Side-chain swaps in a nanobody designed against a plant cysteine proteinase inhibitor

The target is the cysteine proteinase inhibitor 1-like protein of Impatiens glandulifera: MASQIHHHSKQFILIVLMFSLFYFTVDSTSRVGWSPISNPNKPKFVVIGKFAVSEHNTEAKTNLTFVNVVKGDIEVTDGAVTVTEYRLVIAAKDGGVVSNYKVLVSEEGEFQLRKLSYFTKL

The starting binder is a 123-residue nanobody (VHH): EVQLVESGGGVVQPGGSLRLSCAASGFTISTFLMYWYRQAAGIERELIAAILFTGGGSYVDSVKGRFTISRDNSENTMYLQMNSLRAEDTGLYYCARPDPDSDSTDSDRSKIWGQGTLVTVSS

Folding the sequences together gives this model.
């Protein structure tokens, strides 16, 4: 494959990337990236969404009601302690009006400590 | 505006020590997971340490026992204490924070970065 296009080994993937990999970009297997969630209704994502609303209500002195997770993705960072970042769009009700919110929740795996880092109305 | 400014790099002999600082502005440093990366010439950035919400550190194997990550919330600053430095520790050192406003699925492009501080370990 590579020899058909370029004789330089570092360049052999150019045509493969232009044809086969134009449709996706792939990081090296050693890098961690964000993976989309395929089912926002899974209990884990609902728990994270409810946590985000509860923490926001306490911090901002609001009374939002969690409705559902709309979409999102996750990134896992492995080291001495595994950390999972949840980047979600959630729906929540404010006085009868449902709005979407972008949230970032981090979870440290050892004790499942969670922190709300970001909560903003879309 | 959110900014990260690294400092404390310099030239040091093998076996020496340096302390790097990452001064944060535009956000409270303790509300995010924060990272140290390094980049040697001709190589992609590599994650080396993360500061956890508890103030503890998570490290890659190549720096465990030699590097200590920490944070001072009153100064809104993260630190990397580097001891027993080796020639292979030479590179640009960056701090980083997740960027929740990014739409990128790439780990590097979904972060906010400082400009880096150069560490040179040579005799």
């Amino acid at each position: 494959m590579a020899s058909q296009i370029h004789h330089h080994s570092k360049q052999f993937i150019l045509i493969v990337l232009m044809f086969s990999l134009f449709y996706f970009t792939v990081d090296s297997t050693s890098r961690v990236g964000w993976s989309p969630i395929s089912n926002p209704n899974k209990p884990k994502f609902v728990v994270i969404g409810k946590f985000a609303v509860s923490e926001h209500n306490t911090e901002a002195k609001t009374n939002l009601t969690f409705v559902n997770v709309v979409k999102g993705d996750i990134e896992v960072t492995d080291g001495a302690v595994t950390v999972t970042e949840y980047r979600l769009v959630i729906a929540a009700k404010d006085g009868g009006v449902v709005s979407n919110y972008k949230v970032l929740v981090s979870e440290e795996g050892e004790f499942q400590l969670r922190k709300l880092s970001y909560f903003t109305k879309l | 505006e959110v900014q990260l400014v690294e400092s404390g790099g310099g030239v040091v002999q093998p076996g020496g020590s340096l302390r790097l600082s990452c001064a944060a502005s535009g956000f409270t440093i303790s509300t995010f997971l924060m990272y140290w990366y390094r980049q040697a010439a001709g190589i992609e950035r590599e994650l080396i340490a993360a500061i956890l919400f508890t103030g503890g550190g998570s490290y890659v194997d190549s720096v465990k026992g030699r590097f200590t990550i920490s944070r001072d919330n009153s100064e809104n600053t993260m630190y990397l204490q580097m001891n027993s430095l080796r020639a292979e520790d030479t590179g640009l050192y960056y701090c980083a924070r997740p960027d929740p406003d990014s739409d990128s699925t790439d780990s590097d492009r979904s972060k906010i970065w400082g400009q880096g501080t150069l560490v040179t370990v040579s005799s």

The site lies mainly on the target's strands. The binder's CDR1 sits over target Val83, Glu85 and Leu104, CDR2 spans target Val81 and Glu108, and CDR3 reaches target Trp34, Arg87 and Tyr118. All structures and outcomes come from computational prediction, and none is measured. Numbering is sequential along each chain, not by an antibody scheme, and residues belong to the binder unless labelled as the target's. Each mutant is made from, and compared with, the best design so far, called the incumbent.

Ser102Asp alters a CDR3 residue whose backbone hydrogen-bonds to target Arg87. In silico, the swap should lower affinity for the target. The bond survives and the Asp103 backbone also reaches target Arg87, so the contacts do not explain the loss.

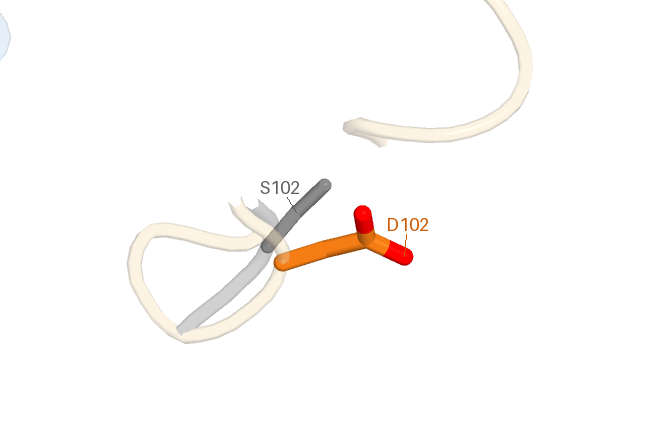
Ser102Asp is shown with the old binder laid onto the new pose, the old side chain gray and the new one orange, with no target residue (otherwise blue) close enough to draw. Throughout, dashed lines are the polar contacts of just the one model drawn; the text counts only contacts that most of the models share.

Phe53Arg replaces a CDR2 ring that lies against target Ser106, Glu108 and Lys115. In predicted binding, this mutant underperforms the incumbent. Arginine keeps the backbone hydrogen bond to target Glu108 but packs only against target Lys115. A flexible, charged chain probably covers this patch less well than a flat ring.

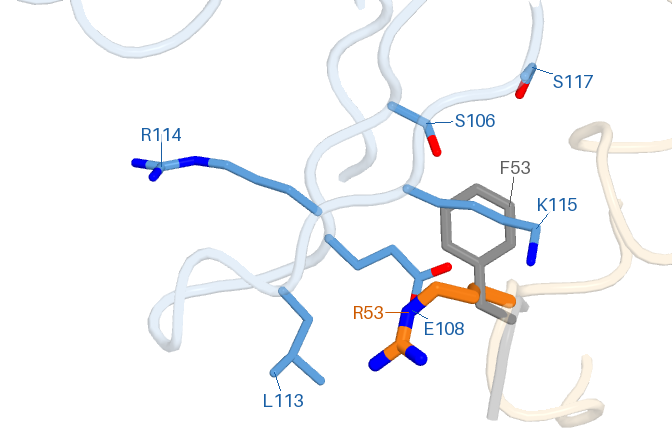
Phe53Arg is shown with target Ser106, Glu108, Leu113 and Lys115.

Leu33Val shortens a CDR1 side chain that touches target Val83 and Ser106. The swap is predicted to strengthen binding, and the mutant becomes the incumbent. Valine retains only the contact with target Val83, while Thr54 gains a hydrogen bond to target Glu108. The smaller residue may let the neighbouring loops settle more comfortably onto the strands.

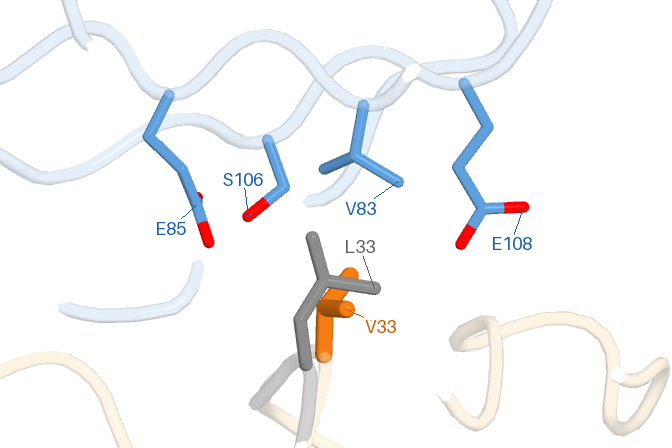
Leu33Val is shown with target Val83, Glu85, Ser106 and Glu108.

Asp101Tyr and Thr105Val come together in CDR3, where Asp101 hydrogen-bonds to and rests on target Tyr118, and Thr105 pairs backbones with target Trp34. We would expect binding to be weaker than the incumbent's. These contacts persist and Val105 also pairs with target Gly33, though Thr54 loses its bond. Extra hydrophobic surface may be unhelpful here, but neither swap can be singled out.

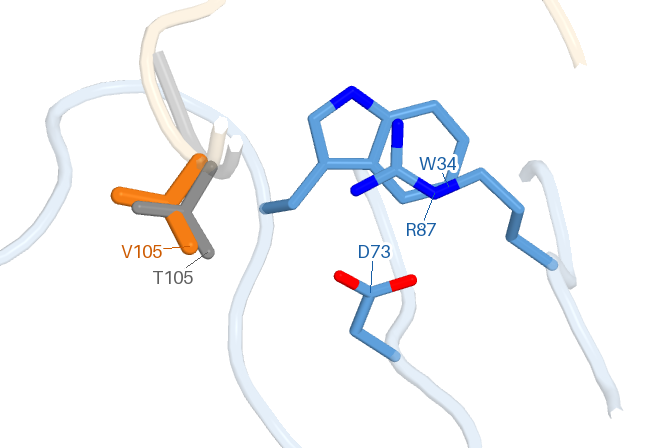
Thr105Val is shown with target Trp34, Asp73 and Arg87.

Leu52Tyr and Thr54Lys change CDR2, where Leu52 lies against target Val81 and Glu108, and Thr54 bonds to that glutamate. In silico, the pair should lower affinity sharply. Tyr52 adds a contact with target Val83 and a bond to the target Val81 backbone, while Lys54 meets target Leu113 and forms no salt bridge. Ser58 loses target Val81 and Tyr59 loses its backbone pairing with target Ala80, suggesting that the added bulk displaces the rest of CDR2.

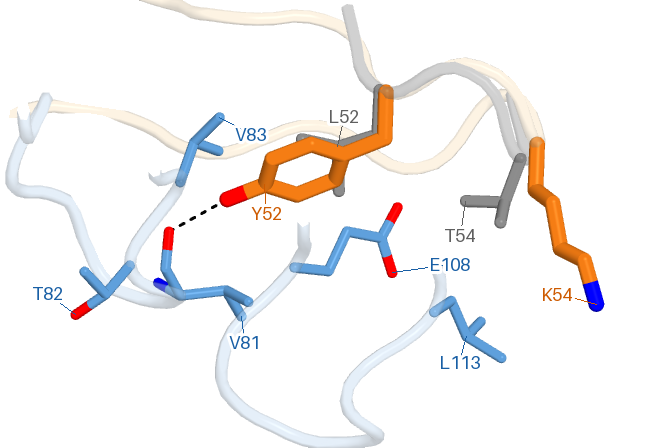
Leu52Tyr and Thr54Lys are shown with target Val81, Val83, Glu108 and Leu113.

Asp99Pro and Ser110Ile alter CDR3, where Asp99 only grazes target Arg87 and Ser110 sits against target Trp34, hydrogen-bonding to it. The mutant's modelled binding falls far short of the incumbent's. It cannot be placed reliably on the target, so its contacts are unknown. Proline may distort the loop, and isoleucine lacks serine's hydroxyl; either could be responsible.

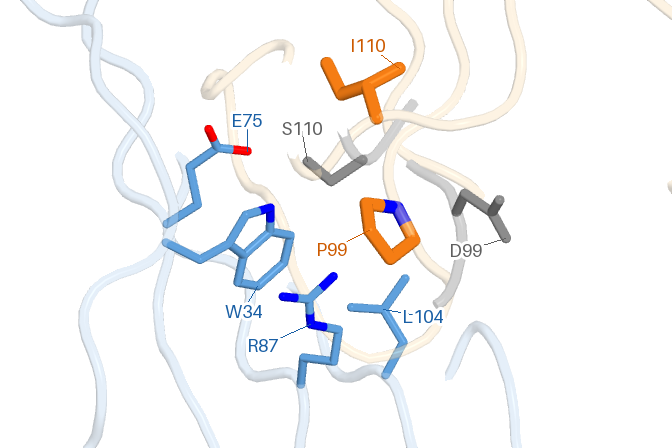
Asp99Pro and Ser110Ile, laid onto the earlier design's pose, are shown with target Trp34, Glu75, Arg87 and Leu104.

Tyr35Ile and Ser102Gly replace a CDR1 tyrosine that rests on target Thr77 and hydrogen-bonds to target Glu85, and the serine beside target Arg87. Together they greatly weaken predicted binding. Gly102 keeps its backbone bond, but Ile35 loses the glutamate and scarcely reaches the threonine. Thr54, Ser58 and Asp101 also shed contacts. A lost polar anchor and a more flexible CDR3 may both contribute.

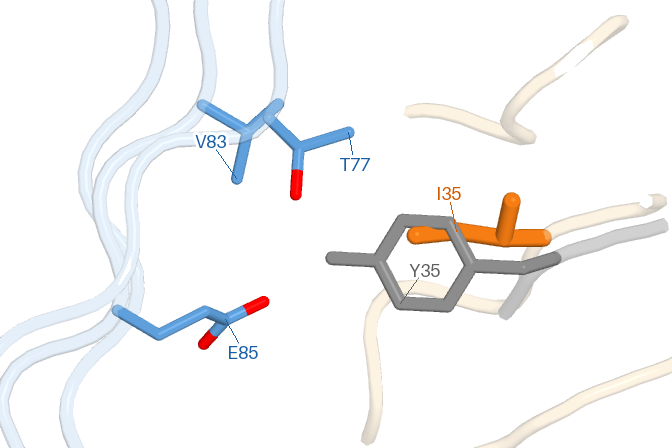
Tyr35Ile is shown with target Thr77, Val83 and Glu85.

Phe53Pro and Asp101Arg replace the ring that in this incumbent covers target Ser106, Glu108 and Leu113 to Lys115, and the aspartate bonded to target Tyr118. Binding is expected to be weaker than the incumbent's. Pro53 touches only target Lys115 and loses the backbone bond to target Glu108, plausibly because proline has no amide hydrogen. Arg101 merely brushes target Tyr118. Gains elsewhere, including a salt bridge from Asp103 to target Lys102, apparently do not compensate.

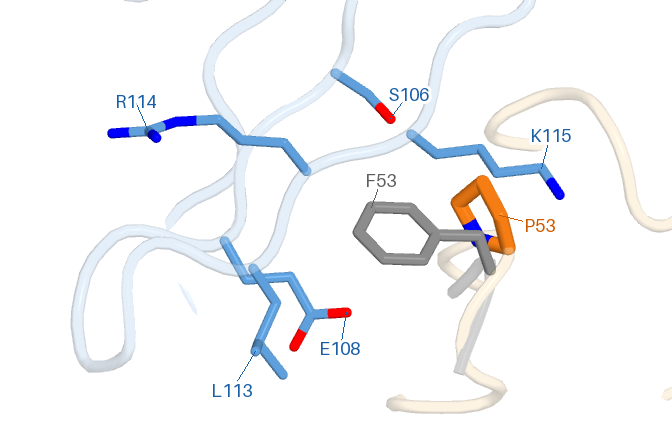
Phe53Pro is shown with target Ser106, Glu108, Leu113, Arg114 and Lys115.

Thr54Ser removes a methyl group from the CDR2 residue that hydrogen-bonds to target Glu108. In silico, the swap should not appreciably alter affinity, and the incumbent stays. Ser54 hardly touches the glutamate, which suggests that this bond contributes little and is not the source of the gain from Leu33Val.

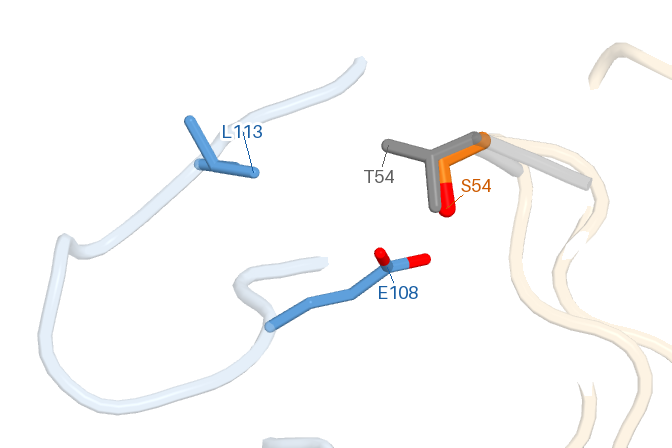
Thr54Ser is shown with target Glu108 and Leu113.

Val33Leu and Thr54Ser combine that same swap beside target Glu108 with a return to leucine where valine touches target Val83. The mutant's predicted binding underperforms the incumbent's. Leu33 keeps the contact and Ser54 again forms no bond, while Tyr35 and Asp101 stop packing against target Thr77 and Tyr118, respectively. Since Thr54Ser alone is about neutral, leucine's bulk is the likelier cause.

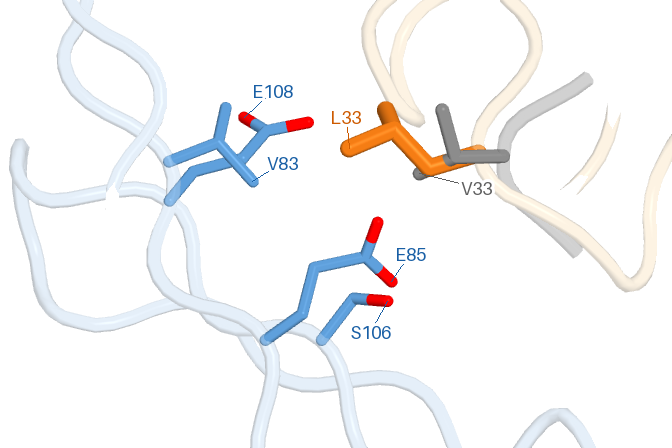
Val33Leu is shown with target Val83, Glu85, Ser106 and Glu108.

Tyr35Ile, now alone, removes the phenol group that engages target Thr77 and Glu85. The swap weakens computed binding. Isoleucine makes only a glancing contact with the threonine and cannot hydrogen-bond to the glutamate, so both reach and polarity probably matter. The loss is smaller than when Ser102Gly accompanies it, implying that glycine adds a cost in that pair.

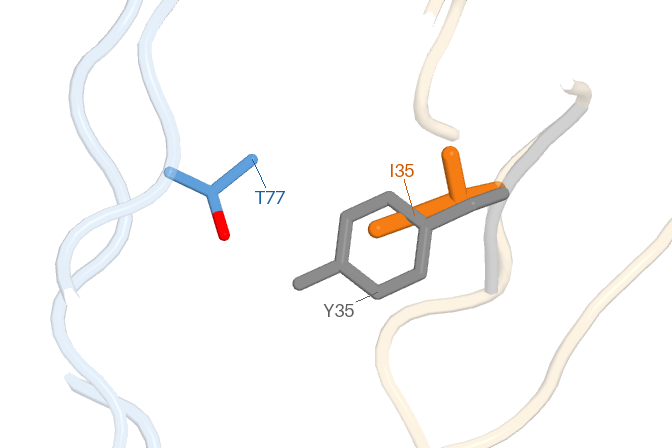
Tyr35Ile is shown with target Thr77, with the old binder laid onto the new pose.

Leu52Ala and Ser104Lys change the leucine against target Val81 and Glu108 and a CDR3 serine whose backbone bonds to target Arg87. We would expect weaker binding than the incumbent's. Lys104 preserves its bond, but Ala52 no longer reaches target Val81, and Ser58 loosens its hold on the same target loop. Lost hydrophobic packing is a plausible cause, as is placing lysine near an arginine.

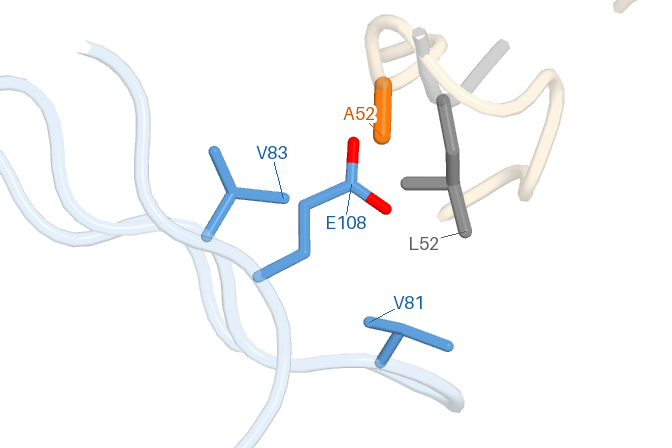
Leu52Ala is shown with target Val81, Val83 and Glu108.

Ser58Trp and Pro98Tyr replace a CDR2 serine bonded to the backbone of target Ala80 and Val81 and a CDR3 proline resting on target Leu104. In silico, they should lower affinity greatly. Trp58 spreads over target Thr77, Asp78 and Val81 but loses the bond to target Ala80, while Tyr98 adds target Trp34 and Arg87. Tyr35, Tyr59 and Pro100 each give up a contact, so the large rings may gain their footing at the expense of the surrounding fit.

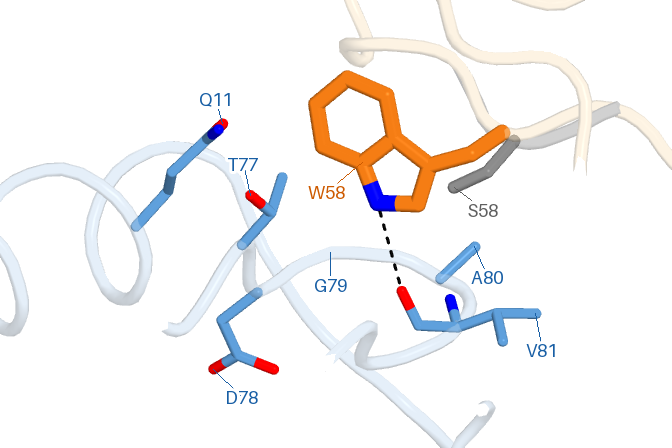
Ser58Trp is shown with target Thr77 to Val81, with the old binder laid onto the new pose.

Leu52Val and Ser107Lys shorten the leucine on target Val81 and Glu108 and replace a CDR3 serine that hydrogen-bonds to target Glu75. In modelled binding, the mutant trails the incumbent. Val52 trades target Val81 for target Val83, and Ser58 and Tyr59 lose their bonds to target Ala80. Lys107 instead lies against target Arg31 and pairs backbones with it. The loosening of CDR2 resembles that in the other position 52 mutants, although none isolates that swap.

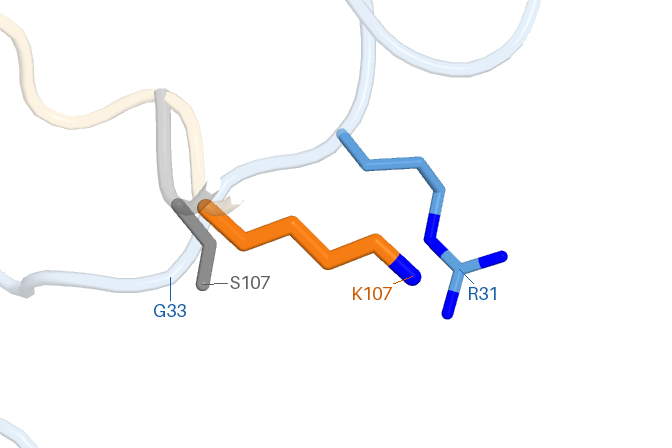
Ser107Lys is shown with target Arg31 and Gly33, with the old binder laid onto the new pose.

Tyr35Ser keeps a hydroxyl but removes the ring from the residue contacting target Thr77 and Glu85. The swap is predicted to weaken binding. Ser35 finds no lasting partner on the target, and Thr54 and Ser58 also lose contacts. A hydroxyl here seems useful only if the side chain carries it far enough.

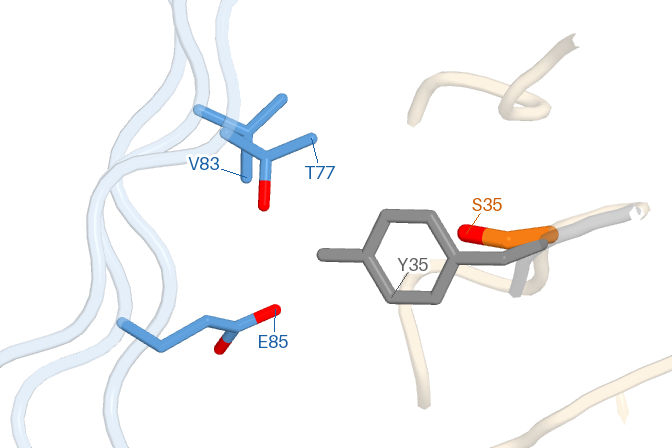
Tyr35Ser is shown with target Thr77, Val83 and Glu85.

Ser58Asn and Ser107Leu replace the serine bonded to the backbone of target Ala80 and Val81 and the serine bonded to target Glu75. We would expect binding to be stronger than the incumbent's, and both swaps are carried forward. Asn58 preserves its bonds and also touches target Gly79, while Leu107 packs and pairs backbones with target Arg31. Elsewhere Glu44, Asp99 and Asp103 gain contacts with target Arg31, Arg87 and Lys102, respectively, though Tyr59 lets go of target Ala80. A small amide plausibly suits the target loop's exposed backbone, but the credit belongs to the pair.

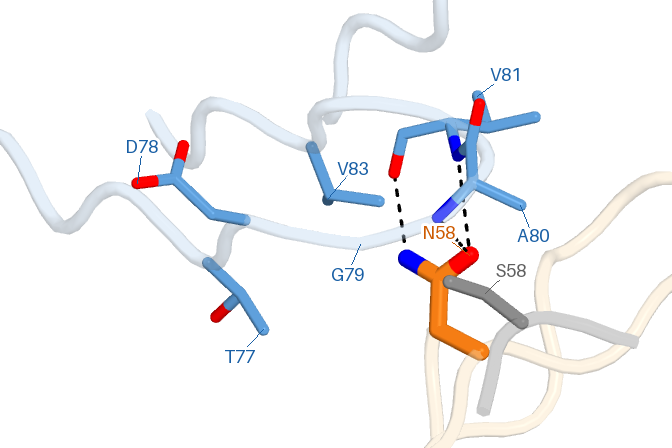
Ser58Asn is shown with target Thr77, Gly79, Ala80 and Val81.

Ser102Arg puts a positive charge where the CDR3 backbone bonds to target Arg87. In silico, the swap should lower affinity. The bond remains, and the contacts offer no explanation. Since aspartate, arginine and apparently glycine all carry a cost, serine may simply suit the loop's shape.

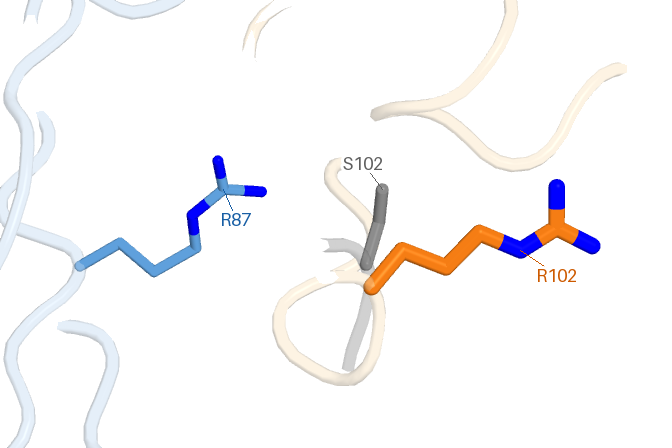
Ser102Arg is shown with target Arg87.

Arg109Gly and Lys111Asn change a CDR3 arginine with no stable target partner and a lysine salt-bridged to target Glu75. The pair strengthens predicted binding, and the mutant becomes the incumbent. Gly109 likewise has no partner, while Asn111 exchanges the salt bridge for a hydrogen bond to target Arg31. That arginine leaves Glu44, lies against Tyr35 and bonds to Tyr37. Tyr35 also gains a bond to target Thr77, and Pro98 leaves target Leu104. Removing positive charge may let target Arg31 settle beside CDR3, though the two swaps cannot be separated.

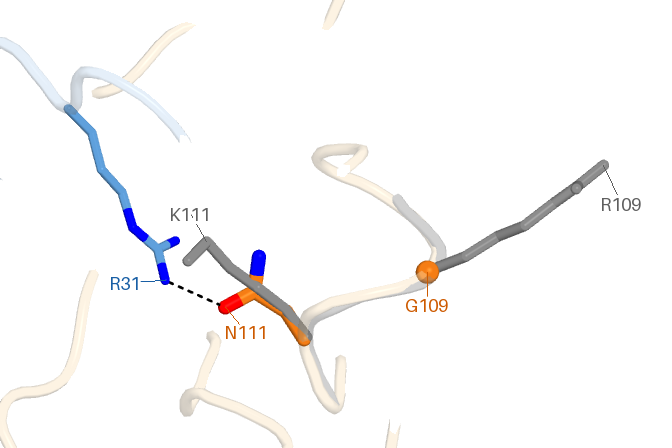
Arg109Gly and Lys111Asn are shown with target Arg31, with the old binder laid onto the new pose.

The best design overall carries Leu33Val, Ser58Asn, Ser107Leu, Arg109Gly and Lys111Asn: EVQLVESGGGVVQPGGSLRLSCAASGFTISTFVMYWYRQAAGIERELIAAILFTGGGNYVDSVKGRFTISRDNSENTMYLQMNSLRAEDTGLYYCARPDPDSDSTDLDGSNIWGQGTLVTVSS

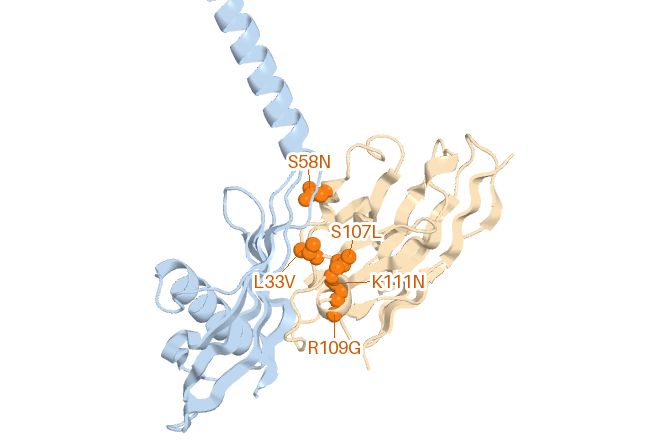
The whole final complex is shown with the target pale blue, the binder pale orange and the side chains that differ from the start as orange spheres.

This design is predicted to bind far better than the starting one, and its interface is modelled with confidence. The target loop from Asp27 to Arg31 now lies along the binder, meeting Tyr35, Tyr37, Leu47, Asn58 to Asp61, Lys64 and Asn111. Neither Val33 nor Leu107 remains among the direct contacts.

For this target, the predictions favor aromatic anchors at position 35, where tyrosine reaches target Arg31, Thr77 and Glu85, and at position 53, where phenylalanine covers the patch around target Glu108 and Lys115. They prefer compact valine to leucine at 33 and accept threonine or serine at 54. On the evidence of paired swaps, they also favor leucine at 52, a small polar residue such as asparagine at 58, and uncharged residues at 109 and 111. CDR3 holds target Arg87 through its backbone, with serine preferred at 102, while Pro100, Asp101 and Asp103 engage the patch formed by target Lys102, Leu104 and Tyr118. The predictions disfavor removing either aromatic anchor or placing a charge at 102. They also disfavor the combinations that bring large rings to 52, 58 or 98, or proline to 99 with isoleucine at 110.